# Nanobody design against ribosomal protein uL22

The target was large ribosomal subunit protein uL22 from Natranaerobius thermophilus.

Target sequence: MEAKATARYVRISPRKAREVIDMIRGKNIEEALGILQLTPKGATKPIEKVVKSAQANAENNFEMNPDSLYISECYVDEGPTLKRFRPRAMGRATPINKKTSHLTVVVKEQKEG

Starting nanobody, numbered sequentially along the chain: QVQLQESGGGLVQAGGSLRLSCAASGNLDSSNHVGWYRQAPGKERELVAGILSTGGAVYADSVKGRFTISRDNAKNTVYLQMNSLKPEDTAVYYCAVVTKDEGLDYENYFYWGQGTQVTVSS

Structure prediction before any mutation:
Amino acid sequence: MEAKATARYVRISPRKAREVIDMIRGKNIEEALGILQLTPKGATKPIEKVVKSAQANAENNFEMNPDSLYISECYVDEGPTLKRFRPRAMGRATPINKKTSHLTVVVKEQKEG
Amino acid sequence: QVQLQESGGGLVQAGGSLRLSCAASGNLDSSNHVGWYRQAPGKERELVAGILSTGGAVYADSVKGRFTISRDNAKNTVYLQMNSLKPEDTAVYYCAVVTKDEGLDYENYFYWGQGTQVTVSS
């Protein structure tokens, strides 16, 4: 039995999101949240929110013990690239691409006990 | 304000050991996390080990089994015992105290030390 949460269209590039989300794969929830809270990178907050959402889904929807959860799977899917322009002098604009990501965290109860 | 002083760095041969200390000026709040980080030349600063306010420890995969973080509340000091050192462990090591902002923003705030150099020769 597993519970899942996904955040879509997060304004973080997939590469930057993967650098962070790969650190928490396989970790119990306390350890994962600790790693995120100790990591000074911008992607940590969106990922922390998804972890907490998966934990809440596990507790509320499946009556799992939130203190016994671990991250069984987590991944980043590439979202749409947002095309933006930086204003420049003389009416010109420089194109910029803002990448987005979809963040997924899956949790299960620990079997050890 | 919390000020942090790292010590214990130095030059050591591969396979050797060092113990880093992070002494805090003032009393560390028990609700804070404390972490050890490292930064090699040309690289971003990365988490090495942390001790959570709950007492639990976390480690980067690259140091698991070799490094141990510990806390002595009476001395207001956090230690990083580094065993089986490798040349790739060469970096400036920083400690930080991380406070949770319980306000509207819920942002973590990092208080950094000045760093101590660890050099591991082959």

All structures and effects on binding described here were predicted computationally, not measured in a laboratory.

## Val98 to Leu and Lys100 to Glu

In the binder's CDR3, Val98 grazed target Gln37 and Leu38, while Lys100 had no lasting contact. Predicted binding was much weaker with Leu and Glu in their places, so the starting design remained the running best. Leu98 brushed only Gln37, and binder Asn108 lost its hydrogen bond to that residue's backbone. Either edit could have been responsible.

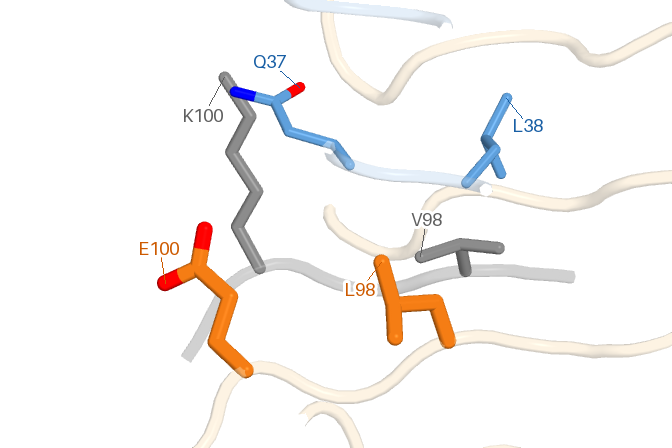
Val98 to Leu and Lys100 to Glu near target Gln37 and Leu38, with old side chains gray, new ones orange and target residues blue. Only one of the repeated predictions is pictured each time, with dashes for its possible hydrogen bonds; a bond that most other predictions lack is treated as absent in the text.

## Val98 to Ile

Binder Val98, lightly touching target Gln37 and Leu38, next became Ile. Predicted binding was essentially unchanged, and Val stayed. Ile kept the same light contacts, while packing against Leu38 was gained by binder Val58 and lost by binder His33, perhaps an even trade.

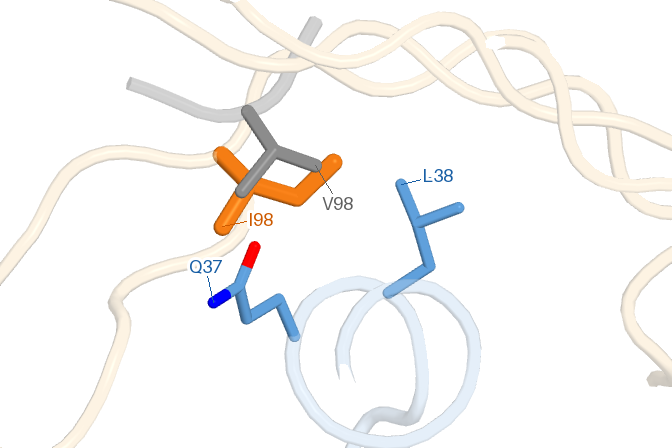
Val98 to Ile beside target Gln37 and Leu38.

## Val34 to Ile

Val34 in the binder's CDR1 only just reached target Leu38. The Ile variant was predicted to bind about as well as the running best and was not kept. Its contact was equally marginal, so the extra methyl group apparently added little.

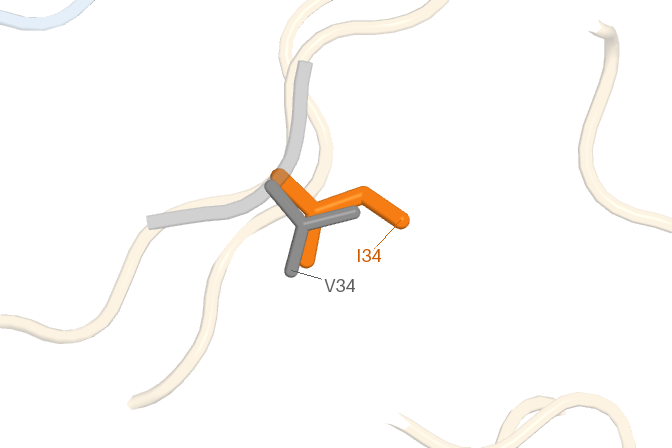
Val34 to Ile, with no target residue close enough to draw.

## Gly50 to Asn

Gly50 in the binder's CDR2 made glancing contact with target Leu38. Asn here was predicted to destabilize the complex severely and was discarded. The variant could not be placed reliably on the target, possibly because a side chain crowded the space that Leu38 occupied.

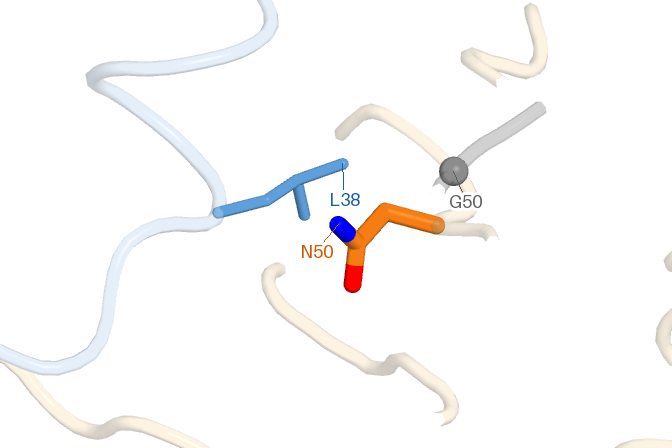
Gly50 to Asn beside target Leu38.

## Leu52 to Phe and Phe110 to Leu

Binder Leu52 in CDR2 rested on target Gly34 and Leu38, and binder Phe110 in CDR3 covered target Leu38, Thr39 and Pro40. Exchanging their side chains was expected to reduce affinity, and neither edit was retained.

Phe52 added packing against target Glu31, but Leu110 held only Pro40. Binder Val98 gained packing on Leu38, while binder Glu44 lost its salt bridge to target Lys41 and binder Asn108 its hydrogen bond to target Gln37. Reduced coverage at position 110 plausibly contributed, although the edits were not tested separately.

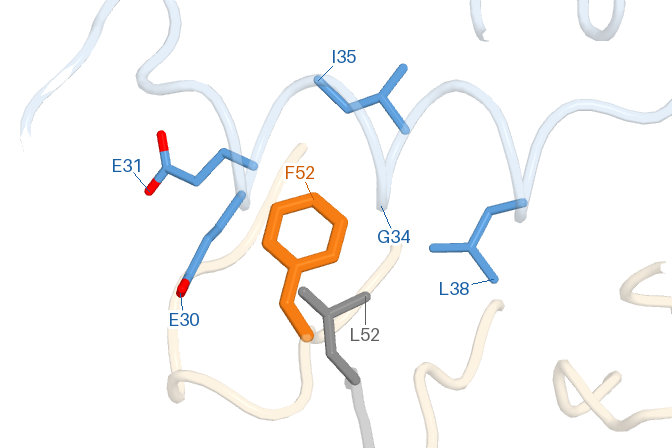
Leu52 to Phe among target Glu30, Glu31, Gly34, Ile35 and Leu38.

## Val34 to Ile and Gly35 to Phe

Binder Val34 and Gly35, both in CDR1, each brushed target Leu38. With Ile and Phe substituted, predicted binding was greatly reduced, and the pair was dropped. No dependable binding arrangement emerged. Because Ile34 alone had been neutral, Phe35 was the likely cause, its ring perhaps leaving no room for Leu38.

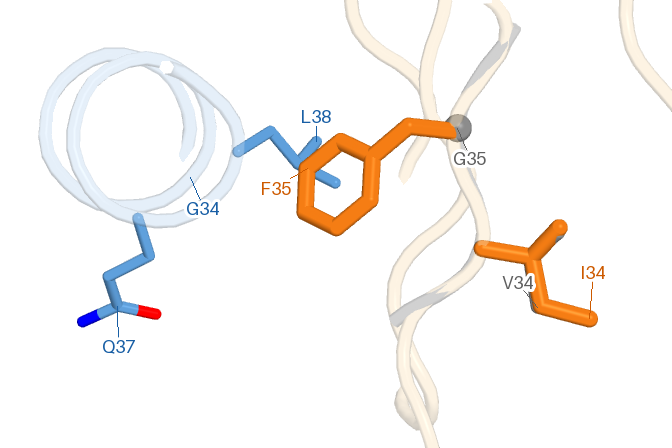
Gly35 to Phe and Val34 to Ile overlaid on the earlier design's pose, with target Gly34, Gln37 and Leu38.

## Lys100 to Tyr

Binder Lys100, which had no consistent partner on the target, became Tyr. This edit was expected to enhance affinity, and the variant became the running best.

Tyr100 hydrogen-bonded to target Gln37, Glu48 and Lys52 and packed against Gln37 and Glu48. Binder Leu104 also gained packing on target Lys49. Tyrosine probably suited this polar, helical surface because its rigid ring could lie against side chains while its hydroxyl both donated and accepted hydrogen bonds.

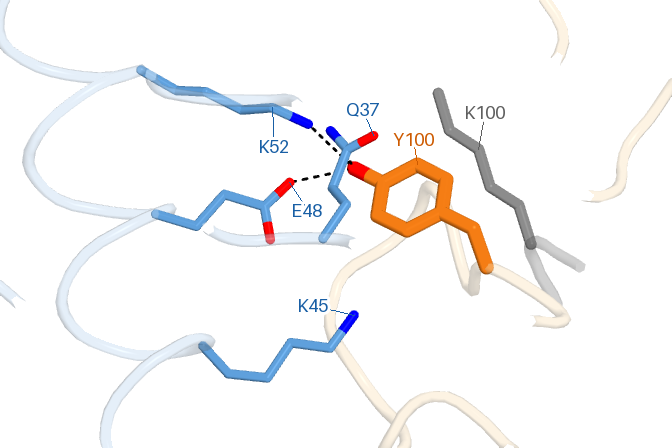
Lys100 to Tyr with target Gln37, Lys45, Glu48 and Lys52.

## Asp101 to Ser

In the running best, CDR3 residue Asp101 hydrogen-bonded through its backbone to target Lys45. Ser left predicted binding about the same and was not adopted. The backbone bond survived, suggesting that it did not need an acidic side chain.

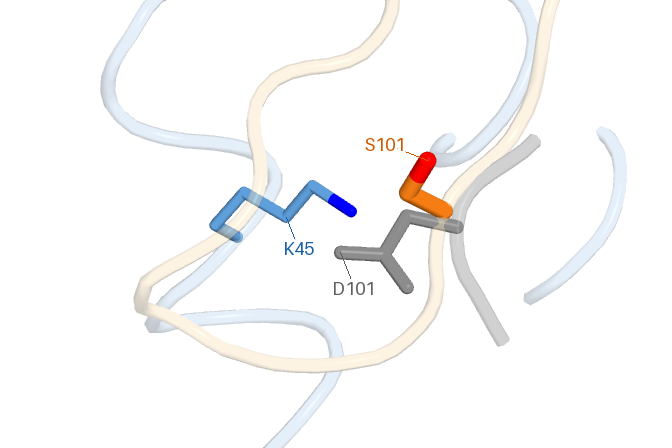
Asp101 to Ser beside target Lys45.

## Gly50 to Pro

Binder Gly50, at the edge of target Leu38, was changed to Pro. The variant was predicted to bind far worse and was set aside. As with Asn, its position on the target was uncertain. Proline also restricts the backbone, but a lack of space would account for both results.

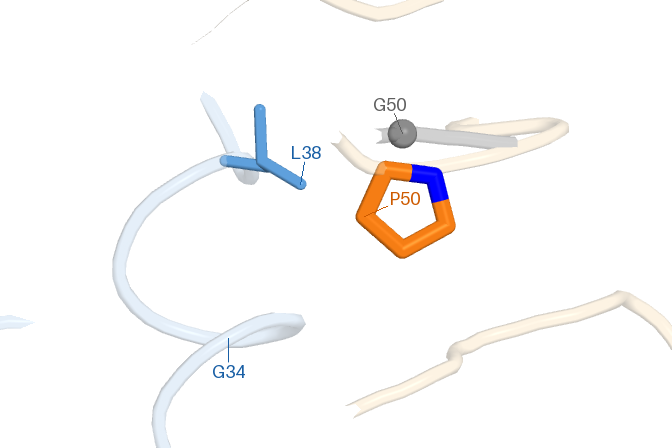
Gly50 to Pro overlaid on the earlier design's pose, with target Gly34 and Leu38.

## Tyr100 to Gln

Binder Tyr100 linked target Gln37, Glu48 and Lys52. Predicted binding was weaker with Gln, so Tyr stayed. Gln100 formed no persistent contact, and packing was lost between binder Leu52 and target Leu38 and between binder Leu104 and target Lys49. Hydrogen-bonding ability alone seemed insufficient without the ring's reach and rigidity.

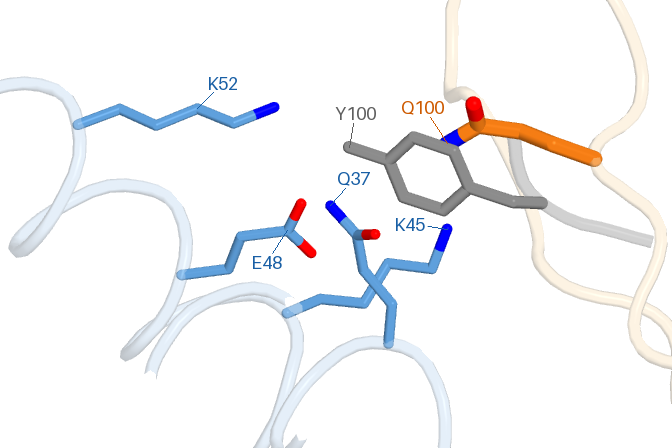
Tyr100 to Gln with target Gln37, Lys45, Glu48 and Lys52.

## Thr54 to Arg and Gly56 to Phe

In the binder's CDR2, Thr54 skimmed target Glu30 and Gly56 had no regular contact. Arg and Phe together were predicted to stabilize the complex, and both joined Tyr100 in the running best.

Arg54 packed against Glu30 and formed a salt bridge with it, while Phe56 lay on target Glu30 and Glu31. Elsewhere, binder Phe110 gained packing on target Thr39, and binder His33 lost it on target Leu38. Glutamates offer both a charged tip and a short hydrocarbon stem, which may explain why a cation and a ring suited this patch. Neither edit could be credited alone.

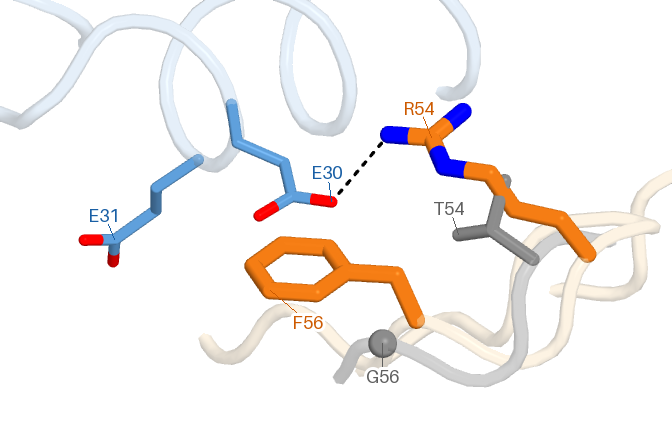
Thr54 to Arg and Gly56 to Phe with target Glu30 and Glu31.

## Glu102 to Lys

Glu102 in the binder's CDR3 had only faint contact with target Lys52. Reversing its charge was expected to reduce affinity sharply, and Glu was retained. Lys102 found no stable partner. Binder Tyr100 lost its hydrogen bond to target Gln37 and its packing on Glu48, and binder Asp101 lost its backbone bond to target Lys45. Repulsion from the target's nearby lysines may have displaced the loop.

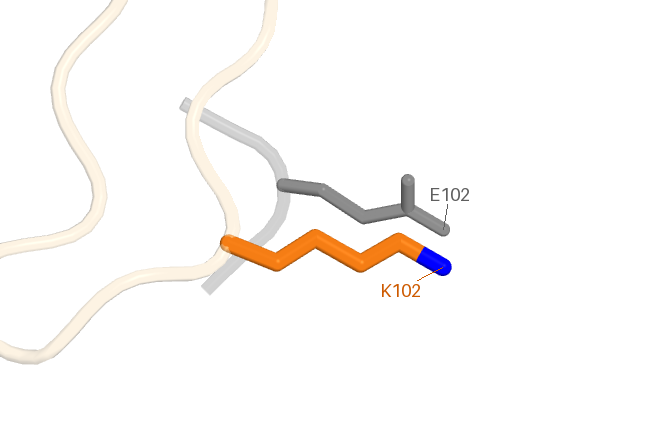
Glu102 to Lys, with no target residue near enough to show.

## Phe110 to Ile

Binder Phe110 spanned target Leu38, Thr39 and Pro40, where a helix gave way to a loop. With Ile, predicted binding was much weaker, and the running best stood. Like Leu earlier, Ile packed only against Pro40. Binder Tyr100 also lost its bond to target Gln37, and binder Leu104 its packing on target Lys45 and Glu48. The broad ring probably both covered this patch and supported CDR3.

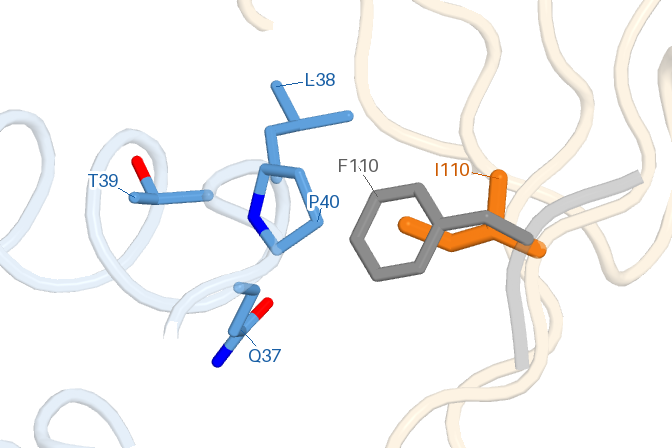
Phe110 to Ile with target Gln37, Leu38, Thr39 and Pro40.

## Leu28 to Ser and Glu107 to Pro

Binder Leu28 in CDR1 had no sustained contact, and Glu107 in CDR3 grazed target Gly42 and Lys45. Ser and Pro made no clear difference to predicted binding and were not carried forward. Ser28 remained unengaged and Pro107 brushed only Lys45, consistent with both positions being peripheral.

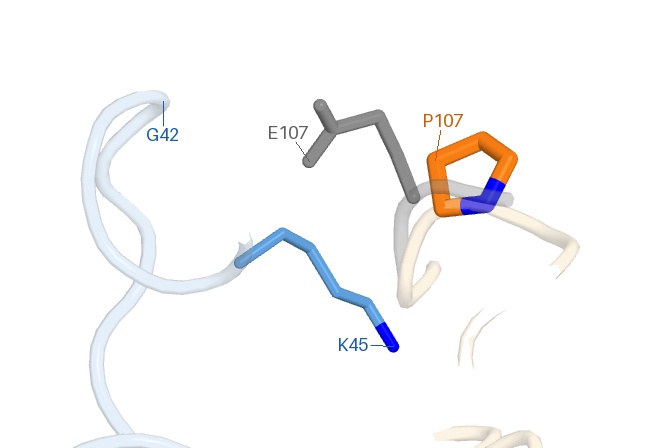
Glu107 to Pro near target Gly42 and Lys45.

## Gly35 to Glu

Binder Gly35, just within reach of target Leu38, became Glu. The edit was predicted to destabilize the complex greatly and was rejected. No trustworthy bound structure was obtained. Since a charged side chain fared like the earlier aromatic one, limited room was the simplest explanation.

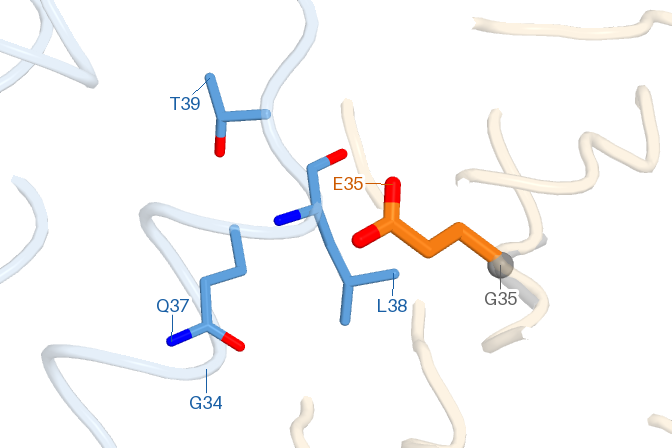
Gly35 to Glu overlaid on the earlier design's pose, with target Gly34, Gln37, Leu38 and Thr39.

## Asn32 to Tyr and Asp101 to Glu

Binder Asn32 in CDR1 lacked a steady partner, while the backbone of binder Asp101 bonded to target Lys45. The variant carrying Tyr and Glu was predicted to bind much worse and was not kept. Neither new residue held a target contact. Binder His33 and Tyr100 lost their hydrogen bonds to target Gln37, and Tyr100 its packing on target Glu48. The loops may have shifted, but tolerance of Ser101 did not establish tolerance of the longer Glu, so either edit could have mattered.

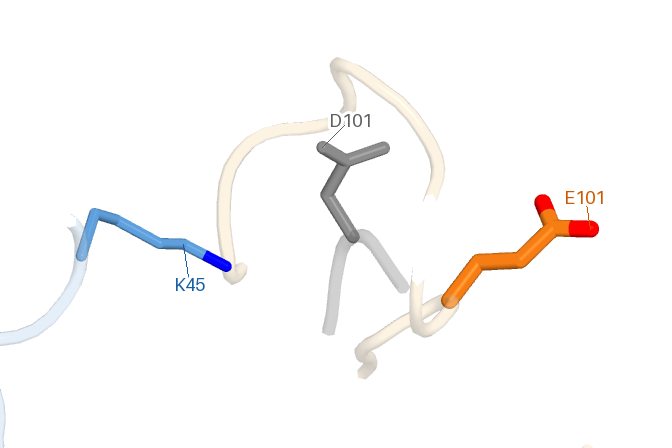
Asp101 to Glu beside target Lys45.

## The final design

The overall best carried Thr54 to Arg, Gly56 to Phe and Lys100 to Tyr. It was predicted to bind far better than the starting nanobody, and its interface was modelled with confidence.

Final sequence: QVQLQESGGGLVQAGGSLRLSCAASGNLDSSNHVGWYRQAPGKERELVAGILSRGFAVYADSVKGRFTISRDNAKNTVYLQMNSLKPEDTAVYYCAVVTYDEGLDYENYFYWGQGTQVTVSS

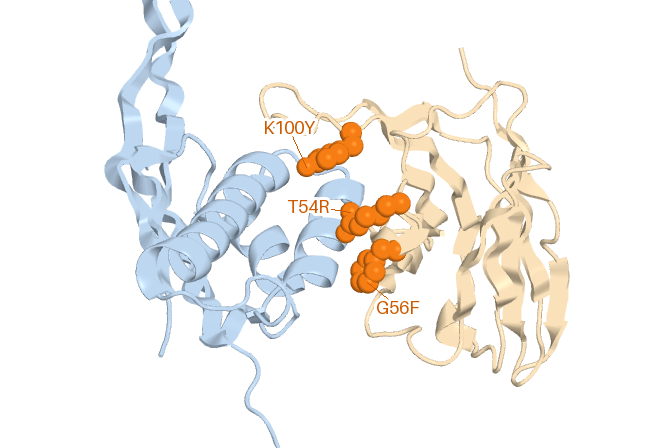
The final complex, with the target pale blue, the binder pale orange and side chains that differ from the start as orange spheres.

## What this target wants from a binder

The predictions favored a hydrophobic core around target Leu38 and Pro40, supplied by binder Leu52 and Phe110 with framework residues Tyr37, Leu47 and Trp112. Position 110 did best with its aromatic ring, and binder positions 35 and 50 with glycine, probably to leave space for Leu38.

Predicted gains came from extending the contacts around this core. Tyr at binder position 100 offered a ring and a hydroxyl to target Gln37, Glu48 and Lys52. Binder Arg54 and Phe56, as a pair, brought positive charge and an aromatic surface to target Glu30 and Glu31.

The predictions argued against adding side chains at binder Gly35 or Gly50, replacing Phe110 with a branched aliphatic residue, trading Tyr100 for a flexible polar one, or making Glu102 positive near the target's lysines. Both glycines and Glu102 scarcely touched the target, so light contact alone did not mark a position as safe to edit.